# Mutating a minibinder against a Deinococcus DsbD-like protein

The target was a Deinococcus protein annotated as containing the N-terminal domain of the thiol:disulfide interchange protein DsbD, and the sequence used may be just one domain of it.

Target sequence: MRPLPLLLAPLLLSAGVAGATPLTVEVRFDLHGVLVNRAAPSALTLHGPGRAPLPVRLSGPASVTHPESFGLLLPVRVTLPAAPAGELRLRGPLFVCGLRERVCRRVDLNLPVPVTAGAARVTVTDADLAPRRSLWPGR

Starting binder, 69 residues: MKRLEVEFISEWRNGGLAKFKDDNGKERIGFIQFFDDDDDDDDEIPATIWFANDNDQIVSYDVLVKRIQ

The predicted pose of the binder on its target:
């Protein structure tokens, strides 16, 4: 059986009417009081309805004073073929150490990633990585 | 709670990054968080350790941590 020109005709029509607009998602980090560990098993993903979780891979130079941690986390940019039908979220664990308190902990991010005008951006801040206060005994 | 000997690569007040050997003798790197950040001088300290298994999945165990070196 031979390929027919029919395959080319549908492709041309689809390209003319596909309305799907690629979405660039940018994850930034604005961290001043905490360091994110480079070797711990961090696993951030972008999560949205109807799609598999998409990994957000951390990169950047090591801290001079704490080389097991990032000194600077570079922005991560991921392109999706189309905006999701629902809310996009940044989820997963980071392993962080606070510079002032010198305490390390796992932080489970679950941040909304707002989509505006065909773009999406989220900035992870010190507040997003702050320890959760517990007043209960043993917690 | 299983005992686990670790060598800290970087130790902070309540844990940090450490090397350890798993049940198969394989050296791994894990992130340790002690249950109590008011450390006493106990030889074995209860903690959680997180590491990535061979399938890059995060696993965790509660362990009694003993420092080596």
């Amino acid at each position: 059986m031979r390929p027919l020109p029919l395959l080319l005709a549908p492709l041309l029509l689809s390209a003319g009417v596909a309305g799907a607009t690629p979405l660039t998602v940018e994850v930034r980090f604005d961290l001043h009081g905490v360091l994110v560990n480079r070797a711990a098993p961090s696993a951030l993903t972008l999560h949205g309805p109807g799609r598999a979780p998409l990994p957000v891979r951390l990169s950047g130079p090591a801290s001079v004073t704490h080389p097991e941690s990032f000194g600077l986390l570079l922005p991560v940019r991921v392109t999706l073929p189309a905006a999701p039908a629902g809310e996009l979220r940044l989820r997963g664990p980071l392993f962080v150490c606070g510079l002032r308190e010198r305490v390390c902990r796992r932080v489970d991010l679950n941040l909304p990633v707002p989509v505006t005008a065909g773009a999406a951006r989220v900035t992870v801040t010190d507040a997003d990585l702050a320890p959760r206060r517990s007043l209960w005994p043993g917690r | 709670m299983k005992r686990l000997e670790v060598e800290f690569i970087s130790e902070w007040r309540n844990g940090g990054l450490a090397k350890f050997k798993d049940d198969n003798g394989k050296e791994r790197i894990g992130f340790i968080q002690f249950f109590d950040d008011d450390d006493d001088d106990d030889d074995e300290i209860p903690a959680t350790i997180w590491f990535a298994n061979d399938n890059d999945q995060i696993v965790s165990y509660d362990v009694l941590v003993k420092r080596i070196q």

The target's site centred on two strands, one carrying Phe95 and Cys97 and the other running from Arg102 to Arg106. Loops bearing Asn37 to Pro41, His66 and Glu68 completed it. All the structures and effects described here came from computation rather than measurement.

Each mutant was compared with the template, the best design up to that point.

## D37E

D37E came out ahead in the prediction and became the template. In a binder loop, Asp37 had only grazed target Val103, and the longer Glu, with the same charge, only grazed Pro137. Such faint contacts did not explain the gain.

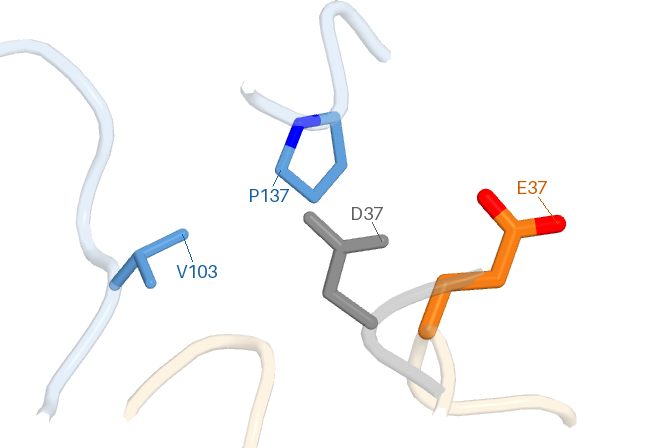
D37E near target Val103 and Pro137, with the old side chain gray, the new one orange and target residues blue. Throughout, dashed lines are the polar contacts of just the one model drawn; only those that persist from model to model count as bonds in the text.

## Q33E

Q33E was a poorer predicted binder and was dropped. Gln33, on the binder's third strand, lay against target Arg105 and hydrogen-bonded to the backbone of Arg106. Glu kept the first contact but lost the bond, perhaps because a carboxylate cannot donate one as an amide can. Binder Leu17 also left target Ala40.

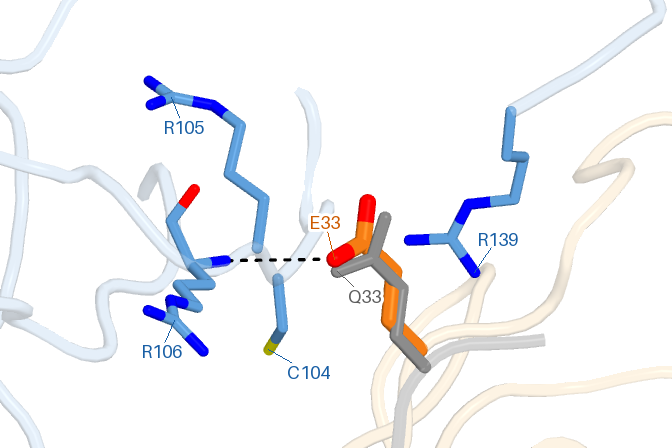
Q33E with target Cys104, Arg105, Arg106 and Arg139.

## I58V

I58V fell far behind in the prediction. From the binder's fifth strand, Ile58 reached target Pro41 and Pro93, whereas Val, a carbon shorter, reached only Pro41. The extra length probably helped cover this nonpolar patch.

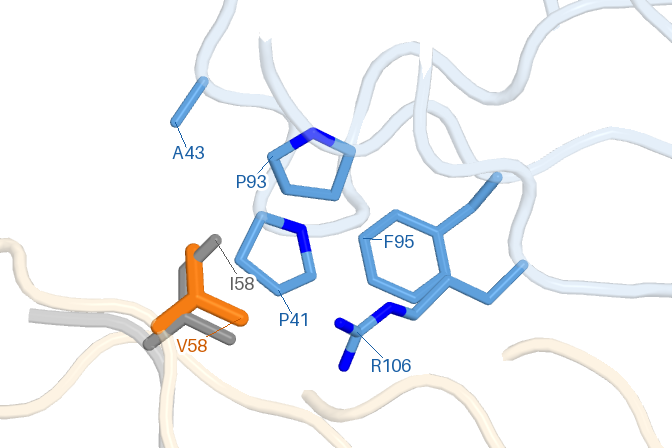
I58V with target Pro41, Ala43, Pro93, Phe95 and Arg106.

## N14Y

N14Y made a much poorer predicted binder. The binder's loop residue Asn14 touched target Val103 and Cys104 and hydrogen-bonded to the Cys104 backbone. Tyr met Val103 and Pro137 but gave up Cys104, and binder Leu17 lost target Ala40. The missing link to the strand's backbone may have been the main cost.

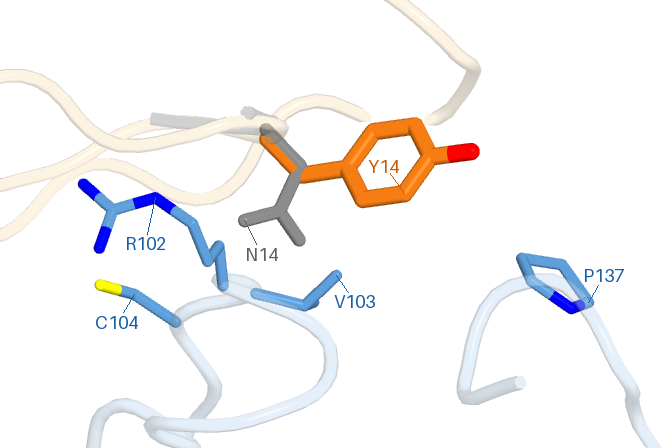
N14Y with target Arg102, Val103, Cys104 and Pro137.

## W50Q

With W50Q, the design came out far behind in the prediction. Trp50, on the binder's fourth strand, had rested against target Phe95 and Arg106, and the mutant could not be placed reliably on the target. An indole offers a broad face to both an aromatic ring and an arginine, which a small amide presumably could not replace.

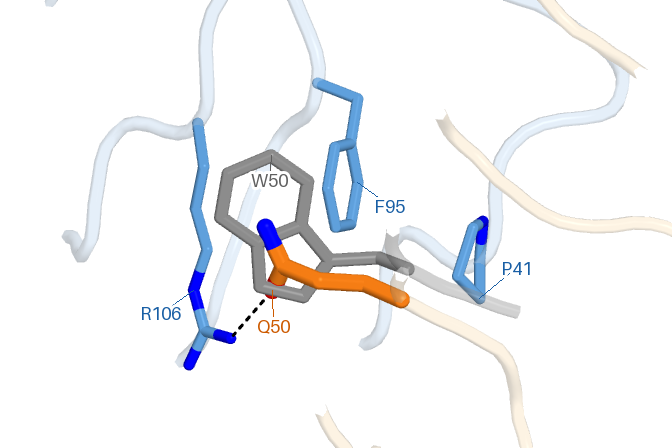
W50Q with target Pro41, Phe95 and Arg106.

## S60E

S60E was a better predicted binder and was carried forward with D37E. Ser60, on the binder's fifth strand, had no lasting contact, whereas Glu formed a salt bridge with target Arg106, a plausible source of the gain. Nearby, binder Ile58 traded target Pro93 for Phe95.

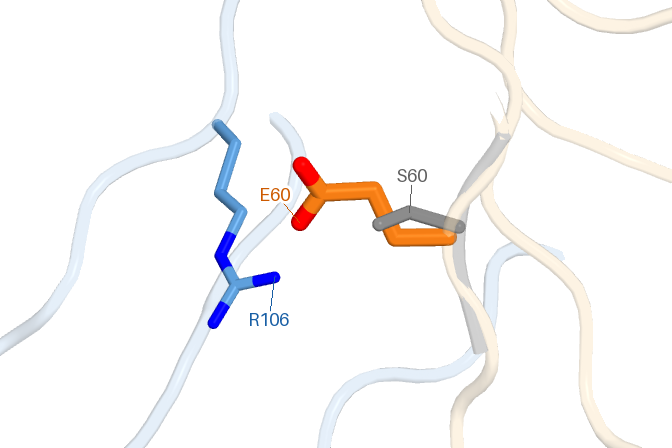
S60E with target Arg106.

## Q33E on the D37E/S60E template

This time Q33E came out level in the prediction, and the template stayed. Binder Glu33 kept both the contact with target Arg105 and the hydrogen bond to the Arg106 backbone, though binder Glu37 lost target Val103. Glu could therefore make the bond, so the earlier loss probably reflected its setting more than a need for an amide.

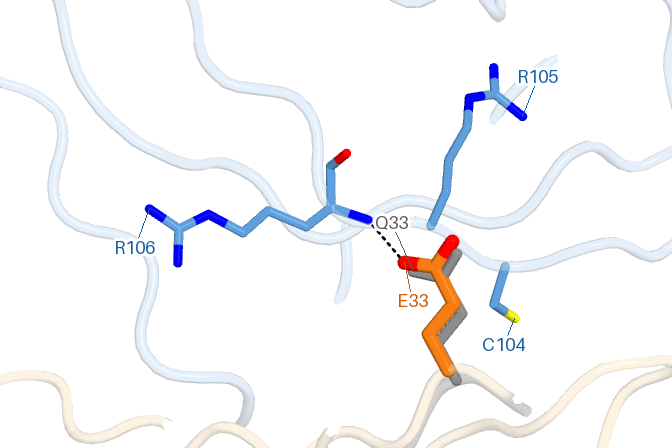
Q33E with target Cys104, Arg105 and Arg106.

## L17I/A52I

L17I/A52I was a far poorer predicted binder. Leu17, on the binder's second strand, had touched target Ala39 and Glu68, while Ala52, on the fourth, just brushed Pro41. The mutant had no dependable modelled position. Branching close to the backbone could have crowded either spot, but the two mutations were not separated.

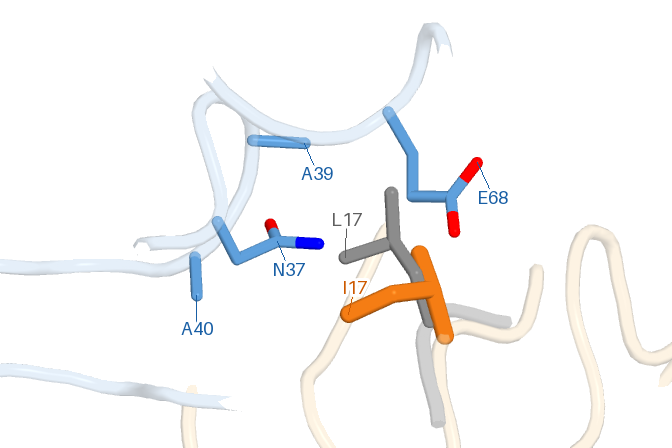
L17I with target Asn37, Ala39, Ala40 and Glu68.

## R13W

R13W came out behind in the prediction. The binder's loop residue Arg13 paired backbone to backbone with target Arg102, lay along Arg102 and Val103, and hydrogen-bonded to the Glu101 backbone. Trp preserved the Arg102 interactions but lost the others, and binder Glu37 also left Val103. A rigid ring seemed a poor substitute for a long, flexible hydrogen-bond donor.

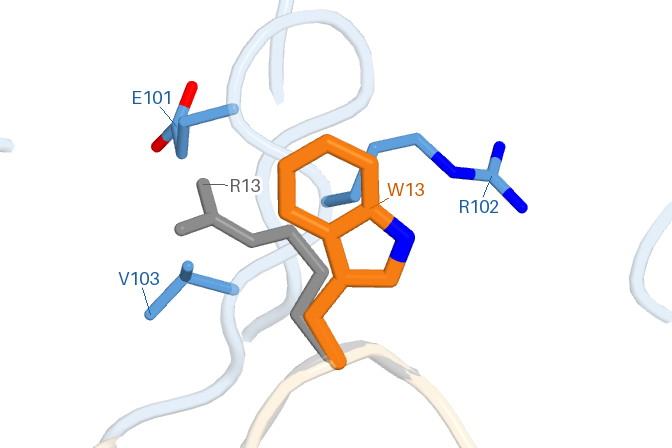
R13W with target Glu101, Arg102 and Val103.

## N14F/E37Y

Predicted binding was essentially unchanged by N14F/E37Y, which was not kept. Binder Phe14 stayed on target Val103 and, in place of Asn's bond, paired its backbone with Arg102 and Cys104. Binder Tyr37 only skimmed Val103, where Glu had made firmer contact.

Binder Trp12, Phe31 and Gln33 gained target Leu35, Val96 and Cys104 respectively, while Ile58 lost Phe95. The two mutations may have offset each other, but a ring at position 14 was evidently tolerable in this setting.

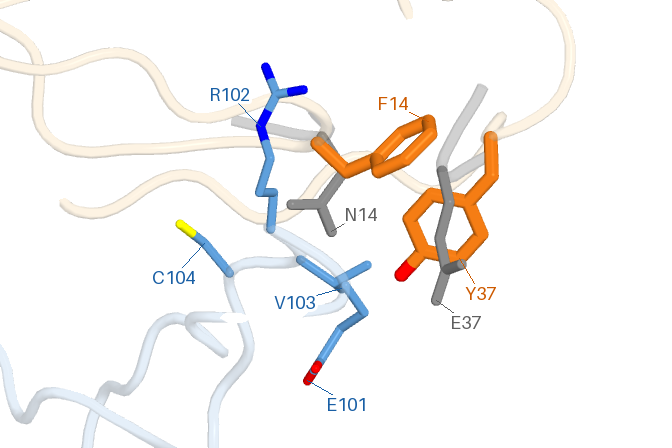
N14F/E37Y with target Glu101, Arg102, Val103 and Cys104.

## W12Y/E37D

W12Y/E37D finished well behind in the prediction. The binder's loop residue Trp12 had nestled among target His66, Cys97, Leu99, Arg102 and Cys104, hydrogen-bonding to Glu68. Tyr kept that bond but lost His66 and Leu99, and binder Asp37 let go of target Val103. Binder Arg13, Asn14 and Leu17 lost contacts too.

The smaller ring probably filled the space less well, but the mutant also undid the favorable D37E, so the blame could not be assigned.

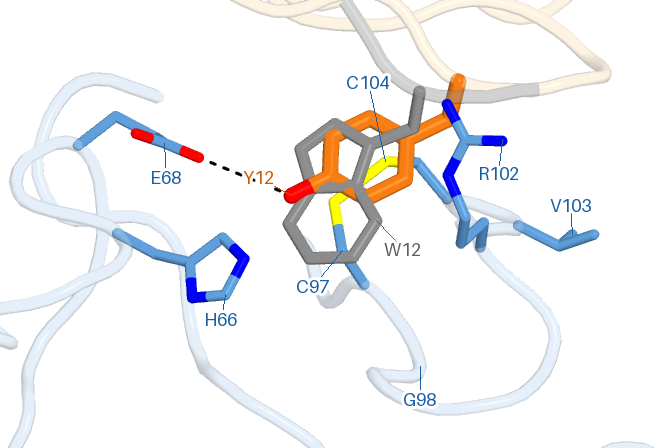
W12Y with target His66, Glu68, Cys97, Gly98, Arg102, Val103 and Cys104.

## W12Y/G15I

W12Y/G15I also proved a much poorer predicted binder. No trustworthy complex emerged, leaving the fate of binder Trp12's contacts unclear. Gly15, in the same loop, had sat at the very edge of target Cys104. Ile might have crowded the target or strained the turn, though its effect was inseparable from that of Tyr.

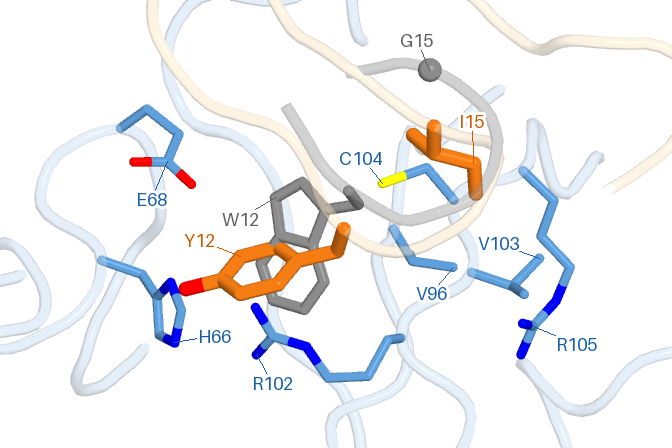
W12Y/G15I laid onto the template's pose, with target His66, Glu68, Val96 and Arg102 to Arg105.

## F31Y

F31Y put the design far behind in the prediction. Phe31, on the binder's third strand, was surrounded by target Asn37, Ala40, Phe95, Cys97, Cys104 and Arg105. With only a hydroxyl added, the binder's placement became uncertain, suggesting a snug site with no room or partner for a polar tip.

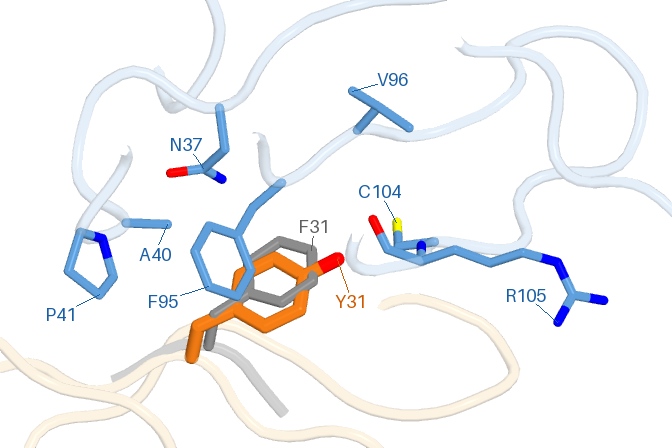
F31Y with target Asn37, Ala40, Pro41, Phe95, Val96, Cys104 and Arg105.

## N14L/Q57E

N14L/Q57E came out ahead in the prediction and became the template, retaining D37E and S60E. Like Phe before it, binder Leu14 rested on target Val103 and paired its backbone with Arg102 and Cys104, replacing Asn's bond. Position 57, on the binder's fifth strand, made no persistent contact as Gln or Glu.

Binder Trp12, Phe31 and Trp50 gained target Leu35, Val96 and Pro41 respectively, while Glu37 lost Val103 and Glu60 lost its salt bridge. Leu may have settled the loop, but added negative charge near an arginine-rich site could also have helped, and neither mutation was tried alone.

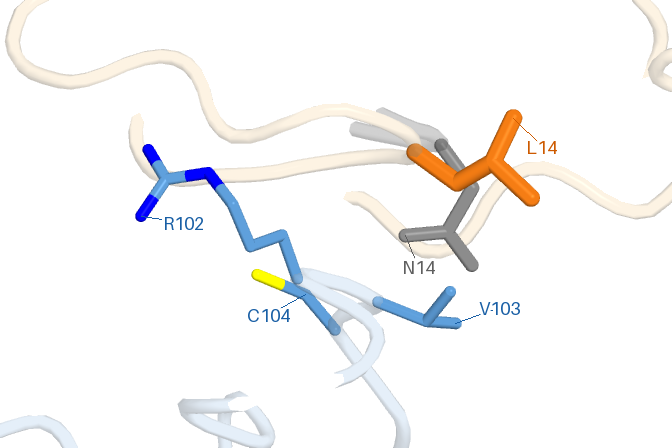
N14L with target Arg102, Val103 and Cys104.

## G16L

G16L gave a far poorer predicted binder. Gly16, on the binder's second strand, had lightly touched target Cys104, and Leu found no stable contact. Binder Arg13 gained target Val103 and a backbone bond to Cys104, while Leu14 gained Trp136 but lost its bond to Arg102. Binder Ser10 lost its hydrogen bond to target Glu68, and Trp12 left Leu99. The added bulk apparently shifted the loop along the target strand.

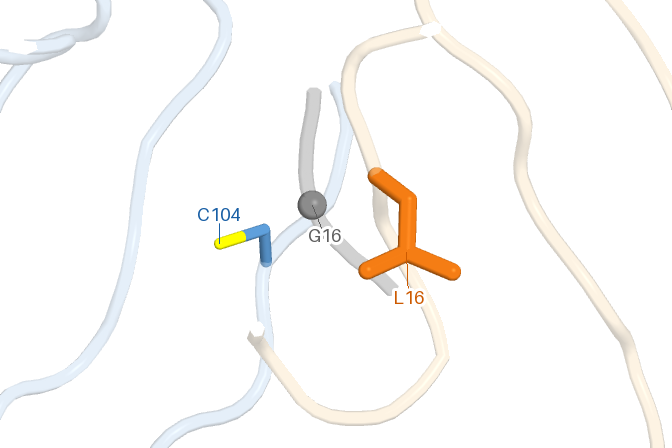
G16L with target Cys104.

## R13M

R13M landed behind in the prediction. Binder Met13 touched target Cys97, Arg102 and Cys104, but lost Arg's hydrogen bond to the Glu101 backbone and the backbone pairing with Arg102. Both Met and Trp lost the Glu101 bond, suggesting that it mattered more than added nonpolar contact.

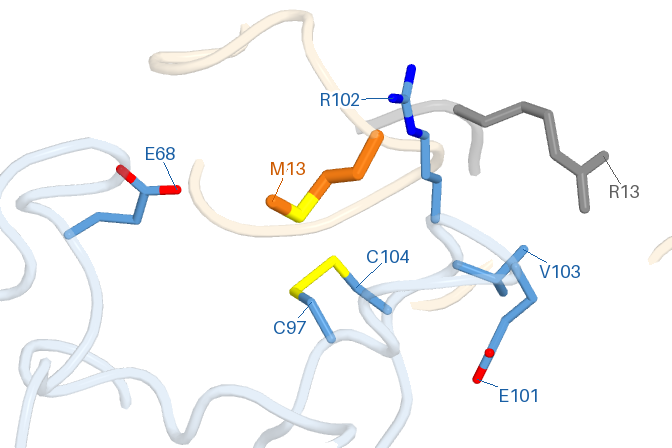
R13M with target Glu68, Cys97 and Glu101 to Cys104.

## The final design

The best design carried N14L/D37E/Q57E/S60E. It was a far better predicted binder than the start, with a confidently modelled interface.

Final sequence: MKRLEVEFISEWRLGGLAKFKDDNGKERIGFIQFFDEDDDDDDEIPATIWFANDNDEIVEYDVLVKRIQ

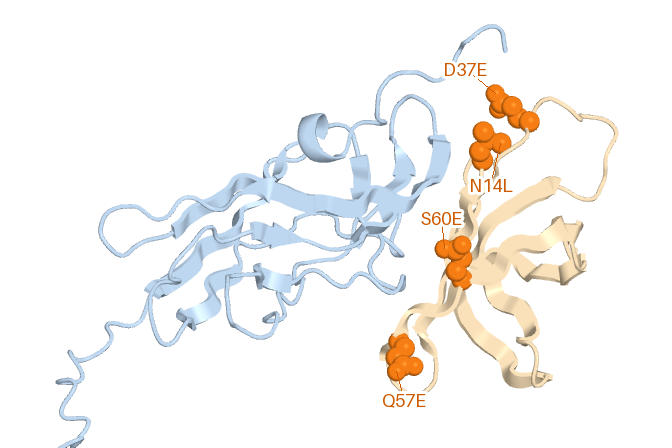
The final complex, with the target pale blue, the binder pale orange and side chains that differ from the start as orange spheres.

## What this target wants from a binder

The predictions favored a core of large hydrophobic binder residues: Phe31 between target Phe95 and Cys104, Trp50 against Phe95 and Arg106, and Ile58 at Pro41. Trp12 near His66 and Leu99 probably belonged with them, although it was never mutated alone.

They also favored a binder loop hydrogen-bonded along the target backbone from Glu101 to Cys104, with Arg at 13, Gly at 16 and, as part of a double mutation, Leu at 14. Around this core, binder Ser10 bonded to target Glu68, Leu17 touched Ala39, and Gln33 held the Arg106 backbone, where Glu brought no benefit. Glu was preferred at binder positions 37 and 60, though neither kept a target contact in the final model.

The changes to avoid, by these predictions, were a hydroxyl on binder Phe31, smaller side chains at 50 or 58, Tyr at 14, bulk at 16 and hydrophobic replacements for Arg13. Ile at 15, 17 or 52 remained suspect, having appeared only in double mutants that fell far behind.